The target is glutamyl-tRNA synthetase from Mycobacterium tuberculosis, possibly one domain of it.

Target sequence: MQTRIVVLGDAWELLKFFNDDQYVIDPKAAAKELGPDGAAVLDAALAALTSVTDWTAPLIEAALKDALIEGLALKPRKAFSPIRVAATGTTVSPPLFESLELLGRDRSMQRLRAARQLVGHA

Starting antibody, heavy and light variable domains, each numbered sequentially along its own chain: VH: EVKLEESGGGLVQAGGSMKLSCVASGFEISKSYMNWVRQSPEKGLEWVAEIFYERKGHATHYAESVKGRFSISRDDSRSTVYLQMNNLRAEDTGIYYCTRYGFKKNGYFDYWGQGTSVTVSS VL: DIVLTQSPASLAVSPGQRATISCRPSESIVDDFFIYMNWFQQKPGQPPKLLIYAVSKTYSGVPARFTGSGSGTDFSLNIHPMEEDDIAMYFCQQGLDYPDTFGGGTKLEIK

The two are predicted to dock like this:
């Protein structure tokens, strides 16, 4: 079932990250989520997502849960917040896995790699 | 039929030690995240510890109130999970449940034992 | 830690009527994180039993009269129609972040 979209009056602010010209990583979100623990998450996510052949929300979700929750022993907040910040620029966004599907593989992976570079040396 | 059977509880003096056991049947413990959750009238239900299965490195997690005093372990050949409790305090008094943290699309505690009672006297 | 505040602490409901139990997390939870909100039933002398997972999904073998709903700031368990077998304690639980936490419980009785 598709996650509910926020009411039209706020739609632009929540959806503008789909436009590369409007996408920006919020410095407070980066400080909170893109530290050394975030680097480990992004590395594992990039590795897992490379193997996803059909770029759909269910397959993206399954790959990330296996790599992060099972693979890194993380609870969902720790597992997904660095990815949300990387993909959308903020800690509050539309549903993460659907957002990654709509961004497409290339943009999603590019943003995750770029965010990984911001964390620095791991 | 899935069954979790705790044992090892009883009366112990403050500062003492006790080891709880949980024997599993009806599912593959070797592929399961195993947990201890305790219950007291004063604090209600309180998660205590978790151990991951071997393929995921046997990672462990502890509630802050028990770190350094409690140790969770497993013996998959015996389908058994253990909780070693050292330097016990009155606030550790309660019913200790062995439970499985199931992971499919979401995490939840789906299998529970009947519990074993621990009373720490001052 | 995420604190889960349940209300009411106790509730008496006539058979056939609706019981509603509320659970409020101490932190605002984004929509896709609310899927880690679960509900348990506990009868005297028994361990908790899972009723609802992922906010609104009914666990295997649980009667359809149990329904869950809610979003990031407020969650509810509804029991309709209320039956005598439903006399128990009810707990919400979150698995979003360590430590896992439970609500304080709601005692449900037949009026």
């Amino acid at each position: 079932m598709q996650t509910r979209i926020v009411v039209l009056g706020d739609a632009w602010e929540l959806l503008k990250f789909f436009n590369d010209d409007q996408y920006v990583i919020d410095p407070k979100a980066a400080a909170k989520e893109l530290g050394p623990d975030g680097a480990a998450v992004l590395d594992a996510a990039l590795a897992a997502l490379t193997s996803v052949t059909d770029w759909t929300a269910p397959l993206i979700e399954a790959a990330l849960k296996d790599a992060l929750i099972e693979g890194l022993a993380l609870k969902p907040r720790k597992a997904f917040s660095p990815i949300r910040v990387a993909a959308t620029g903020t800690t509050v966004s539309p549903p993460l896995f659907e957002s990654l599907e709509l961004l497409g593989r290339d943009r999603s992976m590019q943003r995750l790699r770029a965010a990984r570079q911001l964390v620095g040396h791991a | 039929e899935v069954k979790l059977e705790e044992s090892g509880g009883g009366l112990v003096q403050a500062g003492g030690s006790m080891k709880l056991s949980c024997v599993a049947s009806g599912f593959e413990i070797s592929k399961s995240y195993m947990n201890w959750v305790r219950q007291s009238p004063e604090k209600g239900l309180e998660w205590v510890a978790e151990i991951f299965y071997e393929r995921k490195g046997h990672a462990t997690h502890y509630a802050e109130s028990v770190k350094g005093r409690f140790s969770i372990s497993r013996d998959d050949s015996r389908s058994t999970v253990y909780l070693q409790m050292n330097n016990l305090r009155a606030e550790d008094t309660g019913i200790y449940y062995c439970t499985r943290y199931g992971f499919k699309k979401n995490g939840y505690f789906d299998y529970w034992g009947q519990g074993t009672s621990v009373t720490v006297s001052s | 830690d995420i604190v889960l505040t349940q209300s009411p602490a106790s509730l008496a409901v006539s058979p056939g009527q609706r019981a509603t139990i509320s659970c409020r997390p101490s932190e605002s939870i984004v929509d896709d994180f609310f899927i880690y909100m679960n509900w348990f039933q506990q009868k005297p002398g028994q361990p908790p039993k899972l009723l609802i997972y992922a906010v609104s999904k009914t666990y295997s073998g649980v009667p359809a009269r149990f329904t869950g709903s809610g979003s990031g700031t407020d969650f509810s368990l509804n029991i309709h129609p209320m039956e005598e077998d439903d006399i128990a304690m009810y707990f919400c639980q979150q698995g979003l972040d360590y430590p896992d936490t439970f609500g304080g419980g709601t005692k449900l009785e037949i009026k």

No laboratory measurements enter here: the structures and the binding outcomes alike are computational predictions.

Would heavy Lys56Pro (CDR-H2) + light Phe33Asn (CDR-L1) + light Asp100Arg (CDR-L3) hurt how this binder sticks to the target?

Result: Yes, it's predicted to hurt, and by a large margin, so the template stays as it is. In the template, heavy Lys56 forms salt bridges with target Asp66 and Glu70, light Phe33 lies against target Pro76, Arg77 and Phe80, and light Asp100 forms a salt bridge with target Lys75. The candidate has no reliable predicted pose, so its new contacts can't be read. A plausible reason is charge: proline has none to offer the acidic pair, and arginine would face Lys75 with a like charge. The three replacements come together, so none can be blamed alone.

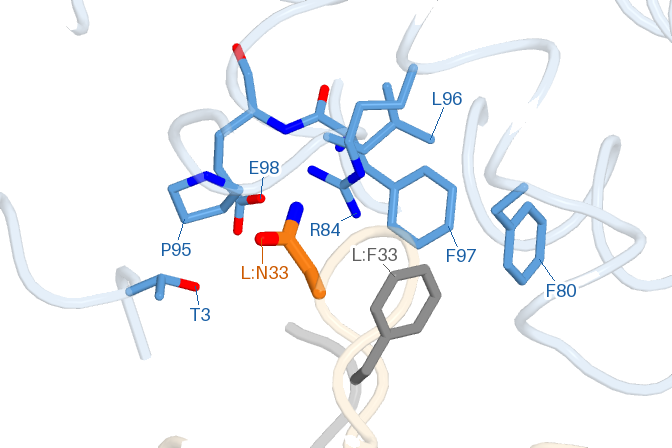
Close-up of light Phe33Asn laid onto the earlier design's pose, with the old side chain gray, the new one orange and target residues, including Phe80, Arg84 and Phe97, blue. Dashes in these pictures mark polar contacts in a single prediction; a bond that most other predictions lack is treated as absent in the text.

Would the light Asp97His (CDR-L3) variant be a stronger or a weaker candidate for binding the target?

Result: Weaker, it seems, and the predicted drop is large. The template is kept. Light Asp97 rests against target Arg77, in a neighborhood that also holds target Lys75 and Lys78. Histidine gives up the negative charge, which probably suits this basic patch poorly. The predicted placement of the candidate is too uncertain to show what His97 would touch, but as a single replacement this one does isolate the position.

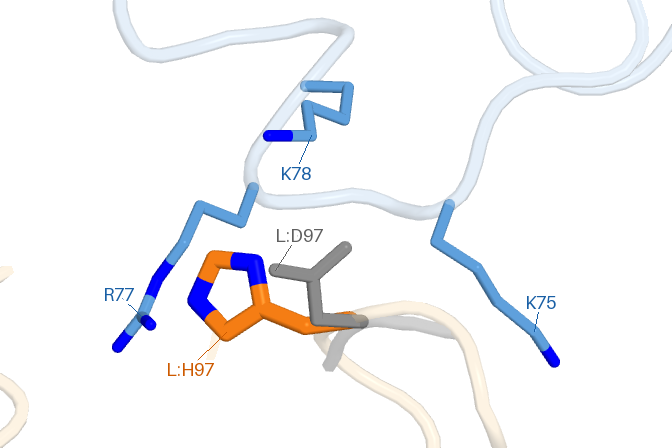
Close-up of light Asp97His laid onto the earlier design's pose, with target Lys75, Arg77 and Lys78.

I'd be very thankful if you could tell me whether the heavy Phe103Lys (CDR-H3) + light Tyr36Met (CDR-L1) + light Asp97Leu (CDR-L3) variant loses or gains affinity relative to the template.

Result: It loses affinity, according to the prediction, and heavily; the template is unchanged. There, heavy Phe103 lies against target Glu70, light Tyr36 hydrogen-bonds to target Lys65 and rests on target Pro76, and light Asp97 sits on target Arg77. No trustworthy pose comes with the candidate. One likely factor is that leucine, like histidine before it, brings no acidic group to Arg77, though the shares of the other two replacements can't be separated out.

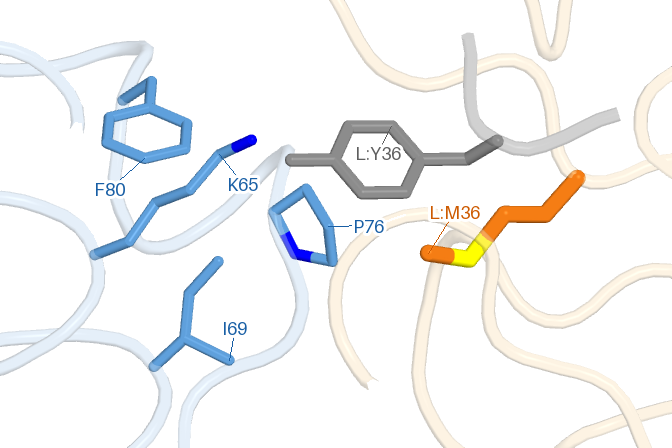
Close-up of light Tyr36Met, with target Lys65, Ile69, Pro76 and Phe80.

Would light Val30Glu (CDR-L1) + light Leu96Val (CDR-L3) hurt how this binder sticks to the target?

Result: No, it should help, actually; the prediction is plainly better, and this candidate becomes the template. Light Val30 touches target Val92, while its replacement, Glu30, has no steady contact with the target. Light Leu96 lies on target Pro76 and Arg77 and pairs with Arg77 backbone to backbone. Val96 keeps that pairing and the contact with Arg77, but loses Pro76. The smaller side chain is apparently tolerated because the hydrogen bond runs through the backbone. The contacts don't explain why the pair improves on the template, or which replacement matters more.

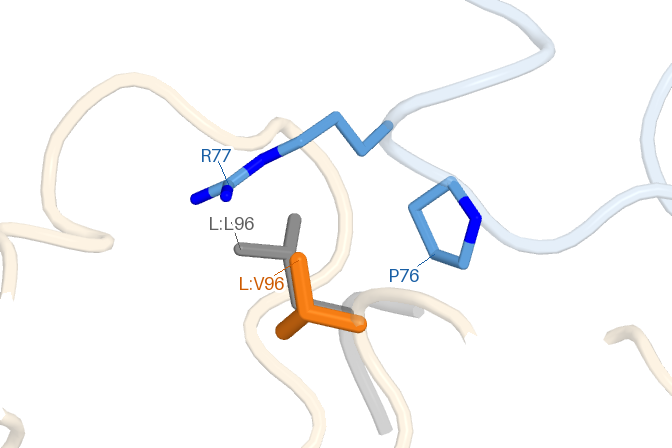
Close-up of light Leu96Val, with target Pro76 and Arg77.

Would the light Glu27Ala (CDR-L1) + light Gly95Glu (CDR-L3) variant be a stronger or a weaker candidate for binding the target?

Result: Weaker, it seems, with a large predicted loss, so the template stands. Light Glu27 holds a salt bridge with target Arg77, and light Gly95 only grazes target Lys75 and Pro76. Alanine can't form that salt bridge, which is a reasonable suspect. The new glutamate would have basic Lys75 nearby, yet the candidate as a whole does badly. Its pose is too doubtful to say what either new residue does.

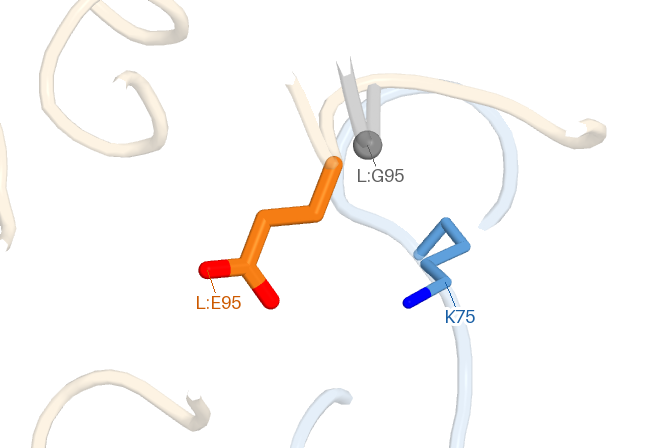
Close-up of light Gly95Glu, with target Lys75.

I'd be very thankful if you could tell me whether the heavy Phe52Tyr (CDR-H2) variant loses or gains affinity relative to the template.

Result: Neither gain nor loss is predicted, and the template is retained. Heavy Phe52 rests on target Ala73. Tyr52 stays there, and its side chain adds a hydrogen bond to the backbone of target Ile69. Nearby, heavy Arg55 picks up salt bridges with target Asp66 and Glu70, and heavy Lys56 settles on target Gly71. Keeping an aromatic ring on Ala73 probably explains why nothing is lost; why the added contacts bring no benefit is not clear from the structure.

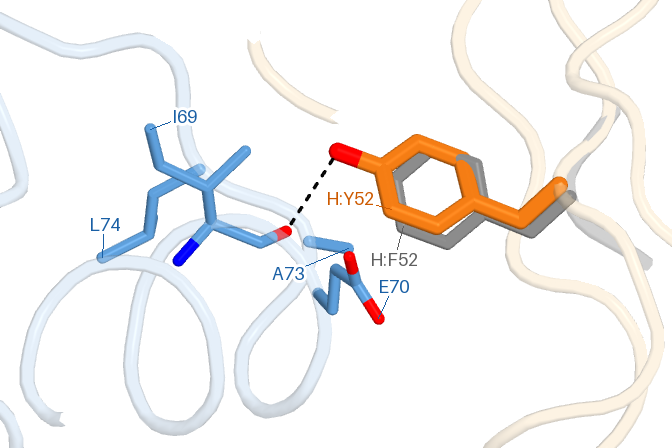
Close-up of heavy Phe52Tyr, the old binder laid onto the new pose, with target Ile69, Glu70, Ala73 and Leu74.

Would heavy Lys104His (CDR-H3) + light Gly95Asp (CDR-L3) + light Val96Glu (CDR-L3) hurt how this binder sticks to the target?

Result: Yes, it's predicted to hurt, badly, and the template doesn't change. Heavy Lys104 lies along target Ile69, Glu70 and Ala73 and hydrogen-bonds to Glu70 through its own backbone, although its charge sits close to that of target Lys75. Light Gly95 makes only slight contact with the target, and light Val96 is the residue paired with the Arg77 backbone. The two new acids would sit near basic residues, so opposite charge alone is evidently not enough. Without a dependable pose, the cause stays open.

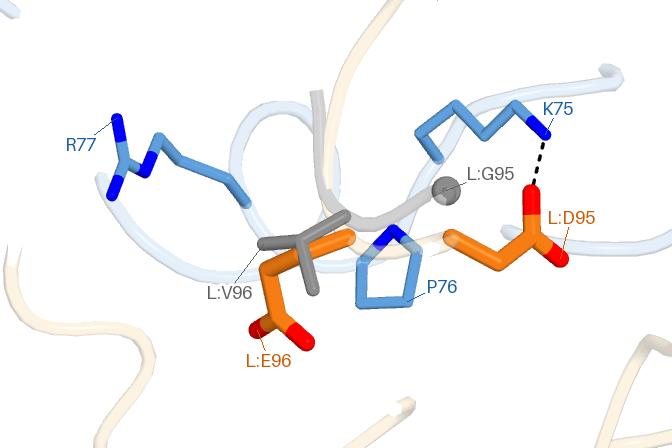
Close-up of light Val96Glu and light Gly95Asp, with target Lys75, Pro76 and Arg77.

Would the light Asp31Glu (CDR-L1) variant be a stronger or a weaker candidate for binding the target?

Result: Weaker, it seems, by a large predicted margin, leaving the template in place. Light Asp31 has no steady contact with the target, and the replacement keeps the negative charge while lengthening the side chain. Nothing in the contacts accounts for so large a drop, and the candidate's own pose is not reliable enough to help.

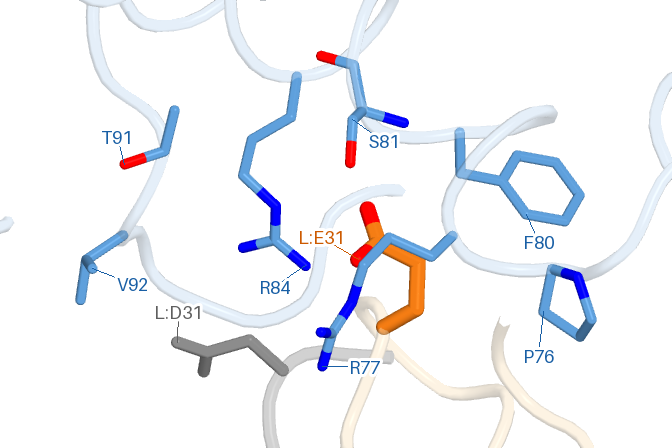
Close-up of light Asp31Glu laid onto the earlier design's pose, with target residues including Arg77, Arg84 and Val92.

I'd be very thankful if you could tell me whether the light Asp31Tyr (CDR-L1) + light Phe34Tyr (CDR-L1) + light Asp97Trp (CDR-L3) variant loses or gains affinity relative to the template.

Result: It loses affinity in the prediction, by a wide margin, and the template carries on. Neither light Asp31 nor light Phe34 has a steady contact to lose, whereas light Asp97 lies on target Arg77. Tryptophan is large and uncharged, so it probably fails there for want of an acidic group, as histidine and leucine may. That remains an inference, since three replacements arrive together and the pose is unreliable.

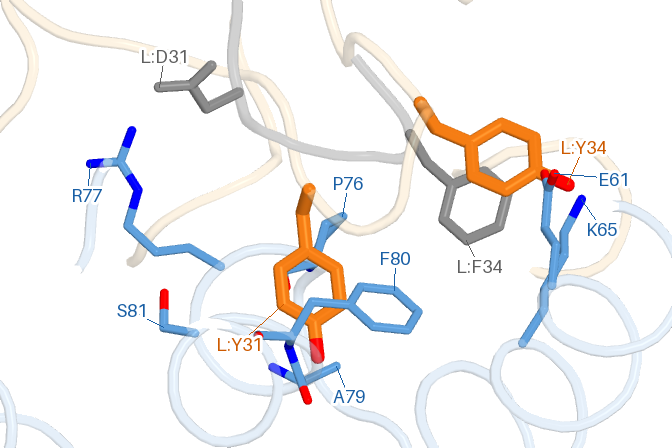
Close-up of light Asp31Tyr and light Phe34Tyr laid onto the earlier design's pose, with target residues including Lys65, Pro76, Arg77 and Phe80.

Would heavy Tyr33Ala (CDR-H1) + light Asp32Glu (CDR-L1) + light Tyr98Thr (CDR-L3) hurt how this binder sticks to the target?

Result: No, it should help, actually; the candidate is predicted to be better and becomes the template. Two aromatic contacts go: heavy Tyr33 leaves target Ala73, and light Tyr98 leaves target Lys75, with Thr98 only brushing Lys75 and Lys78. In return, light Glu32 forms a salt bridge with target Arg84, which Asp32 had hardly touched, and lies against target Phe97. Light Asp97, itself unchanged, gains salt bridges with target Arg77 and Lys78. The added charge pairing likely outweighs the lost contacts, but no single replacement earns the credit.

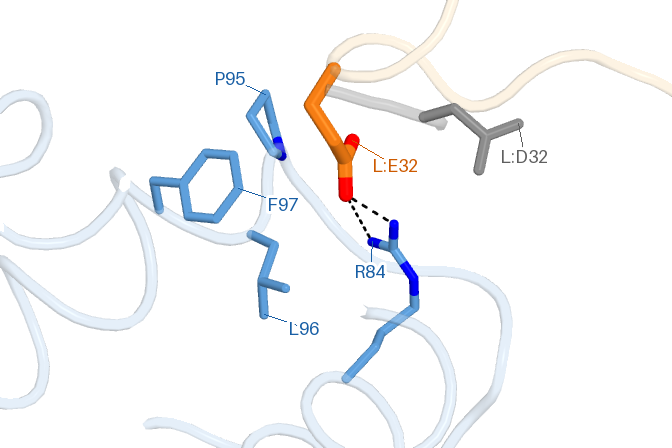
Close-up of light Asp32Glu, the old binder laid onto the new pose, with target Arg84, Pro95, Leu96 and Phe97.

Would the heavy Asn106Asp (CDR-H3) + light Glu32Asp (CDR-L1) + light Ile35Pro (CDR-L1) variant be a stronger or a weaker candidate for binding the target?

Result: Stronger, it seems, by a plain predicted margin, and it becomes the template. Light position 32 returns to its starting residue. Asp32 keeps the salt bridge with target Arg84, touches target Pro95 and Leu96, and hydrogen-bonds through its side chain to the Leu96 backbone, despite the like charge of target Glu98 close by. Heavy residue 106 has no steady target contact before or after, and light residue 35 only skims target Lys65 either way. Elsewhere, the backbone of heavy Lys105 gains a hydrogen bond to Lys65, while light Asp97 loses its salt bridge with Arg77. Either acid can evidently serve at light 32; the source of the gain isn't isolated.

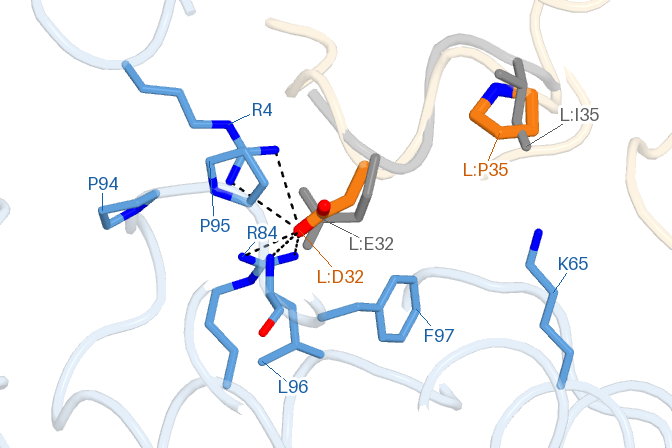
Close-up of light Glu32Asp and light Ile35Pro, with target residues including Lys65, Arg84, Pro95 and Leu96.

I'd be very thankful if you could tell me whether the heavy Lys105Phe (CDR-H3) + light Phe33Tyr (CDR-L1) variant loses or gains affinity relative to the template.

Result: It loses affinity, and the predicted loss is large; the template is kept. Heavy Phe105 has no steady target contact, so the backbone hydrogen bond to target Lys65 is gone. Light Tyr33 moves off target Pro76 and Arg77 and onto target Phe97. Heavy Tyr101 gains a hydrogen bond to target Lys75, but heavy His61 leaves target Ala73. The lost contacts at Lys65, Pro76 and Arg77 probably cost more than the new ones return, though the two replacements can't be told apart.

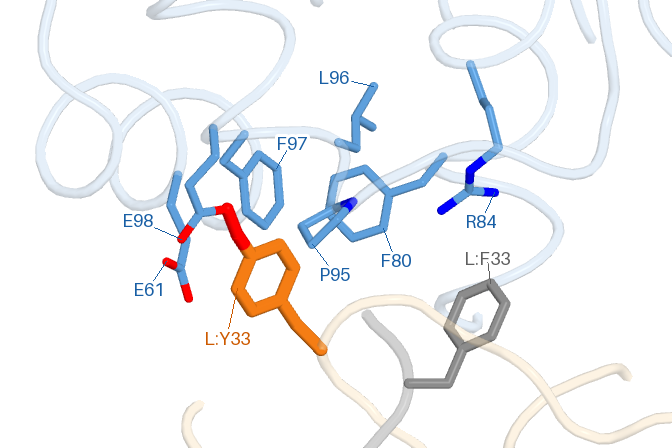
Close-up of light Phe33Tyr, with target residues including Phe80, Arg84, Leu96 and Phe97.

Would heavy Phe52Gln (CDR-H2) + heavy Tyr53Lys (CDR-H2) + light Pro35Trp (CDR-L1) hurt how this binder sticks to the target?

Result: Yes, it's predicted to hurt, plainly though not drastically, and the template remains. Heavy Gln52 scarcely reaches target Ala73, where Phe52 had lain. Heavy Lys53 trades a hydrogen bond and close contact with target Glu70 for a salt bridge to it, while neighboring heavy Arg55 loses its salt bridge with target Asp66. Light Trp35 adds little beyond a light touch on target Glu61 and Lys65. Polar glutamine is likely a poorer partner for Ala73 than an aromatic ring, but the three effects are mixed.

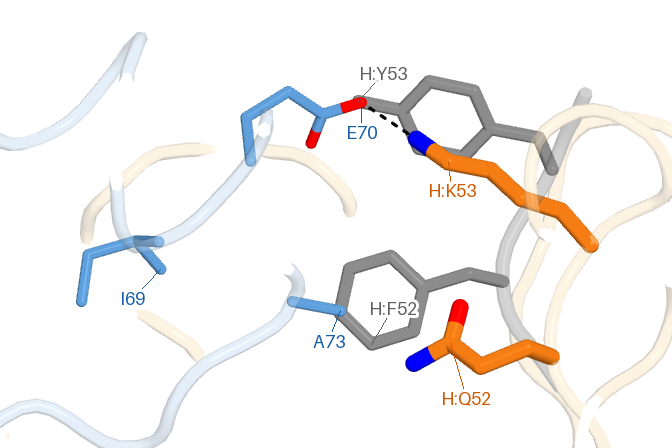
Close-up of heavy Phe52Gln and heavy Tyr53Lys, with target Ile69, Glu70 and Ala73.

Would the light Asp31Glu (CDR-L1) variant, now made on the current template, be a stronger or a weaker candidate for binding the target?

Result: Stronger, it seems; it is predicted to be better and is carried forward. Light Glu31 just reaches target Pro95, where Asp31 had no steady contact. Light Asp97 regains its salt bridge with target Arg77, while heavy Arg55 loses a hydrogen bond to the backbone of target Asp66 and heavy Lys56 leaves target Leu72. The recovered charge pair may help. The same replacement looked much worse on an earlier template, so its predicted effect depends on the surrounding residues, or the predictions themselves are unsteady here.

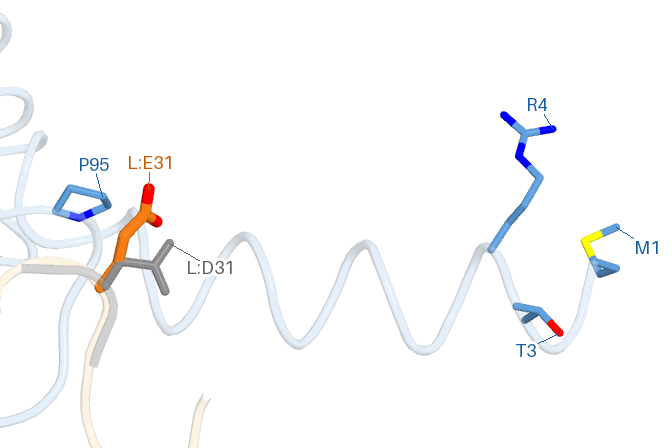
Close-up of light Asp31Glu, with target Met1, Thr3, Arg4 and Pro95.

This last candidate is the best overall, predicted to be far better than the starting antibody. It carries heavy Tyr33Ala + Asn106Asp and light Val30Glu + Asp31Glu + Ile35Pro + Leu96Val + Tyr98Thr.

Final heavy and light variable domains: VH: EVKLEESGGGLVQAGGSMKLSCVASGFEISKSAMNWVRQSPEKGLEWVAEIFYERKGHATHYAESVKGRFSISRDDSRSTVYLQMNNLRAEDTGIYYCTRYGFKKDGYFDYWGQGTSVTVSS VL: DIVLTQSPASLAVSPGQRATISCRPSESIEEDFFPYMNWFQQKPGQPPKLLIYAVSKTYSGVPARFTGSGSGTDFSLNIHPMEEDDIAMYFCQQGVDTPDTFGGGTKLEIK

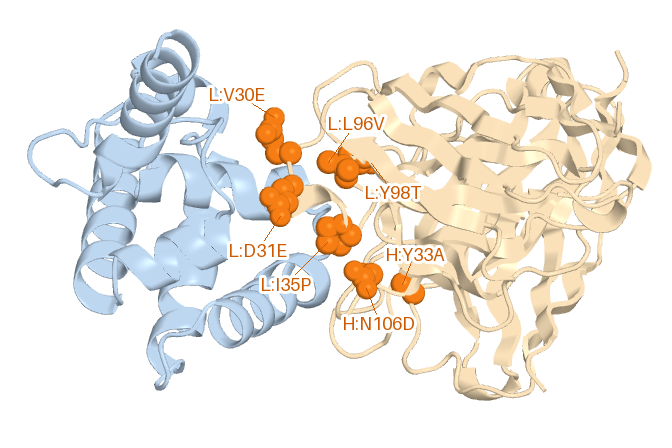
The whole final complex, target pale blue and binder pale orange, with the side chains that differ from the start shown as orange spheres.

What does this target want from a binder? The predictions favor matching its charges. Facing target Asp66 and Glu70, the heavy chain does well with basic Arg55 and Lys56, beside Tyr53. Facing target Lys75, Arg77, Lys78 and Arg84, the light chain does well with acidic Glu27, Asp32, Asp97 and Asp100. Light 97 has the clearest support: histidine alone is predicted to be far worse, and leucine and tryptophan appear only in failing combinations. Light 32 accepts either acid.

Between the charges, aromatic side chains suit several spots: heavy 52 on target Ala73, where phenylalanine and tyrosine rank alike; heavy Phe103 on target Ile69 and Glu70; and light Phe33 and Tyr36 on target Pro76. Backbone hydrogen bonds from heavy Lys105 to target Lys65 and from light Val96 to target Arg77 also seem worth preserving.

The predictions advise against removing the acid at light 97 and, less certainly because the edits came together, against proline at heavy 56, arginine at light 100, alanine at light 27, or acids at light 95 and 96. Light 31 calls for caution, since the same replacement fails on one template and helps on another.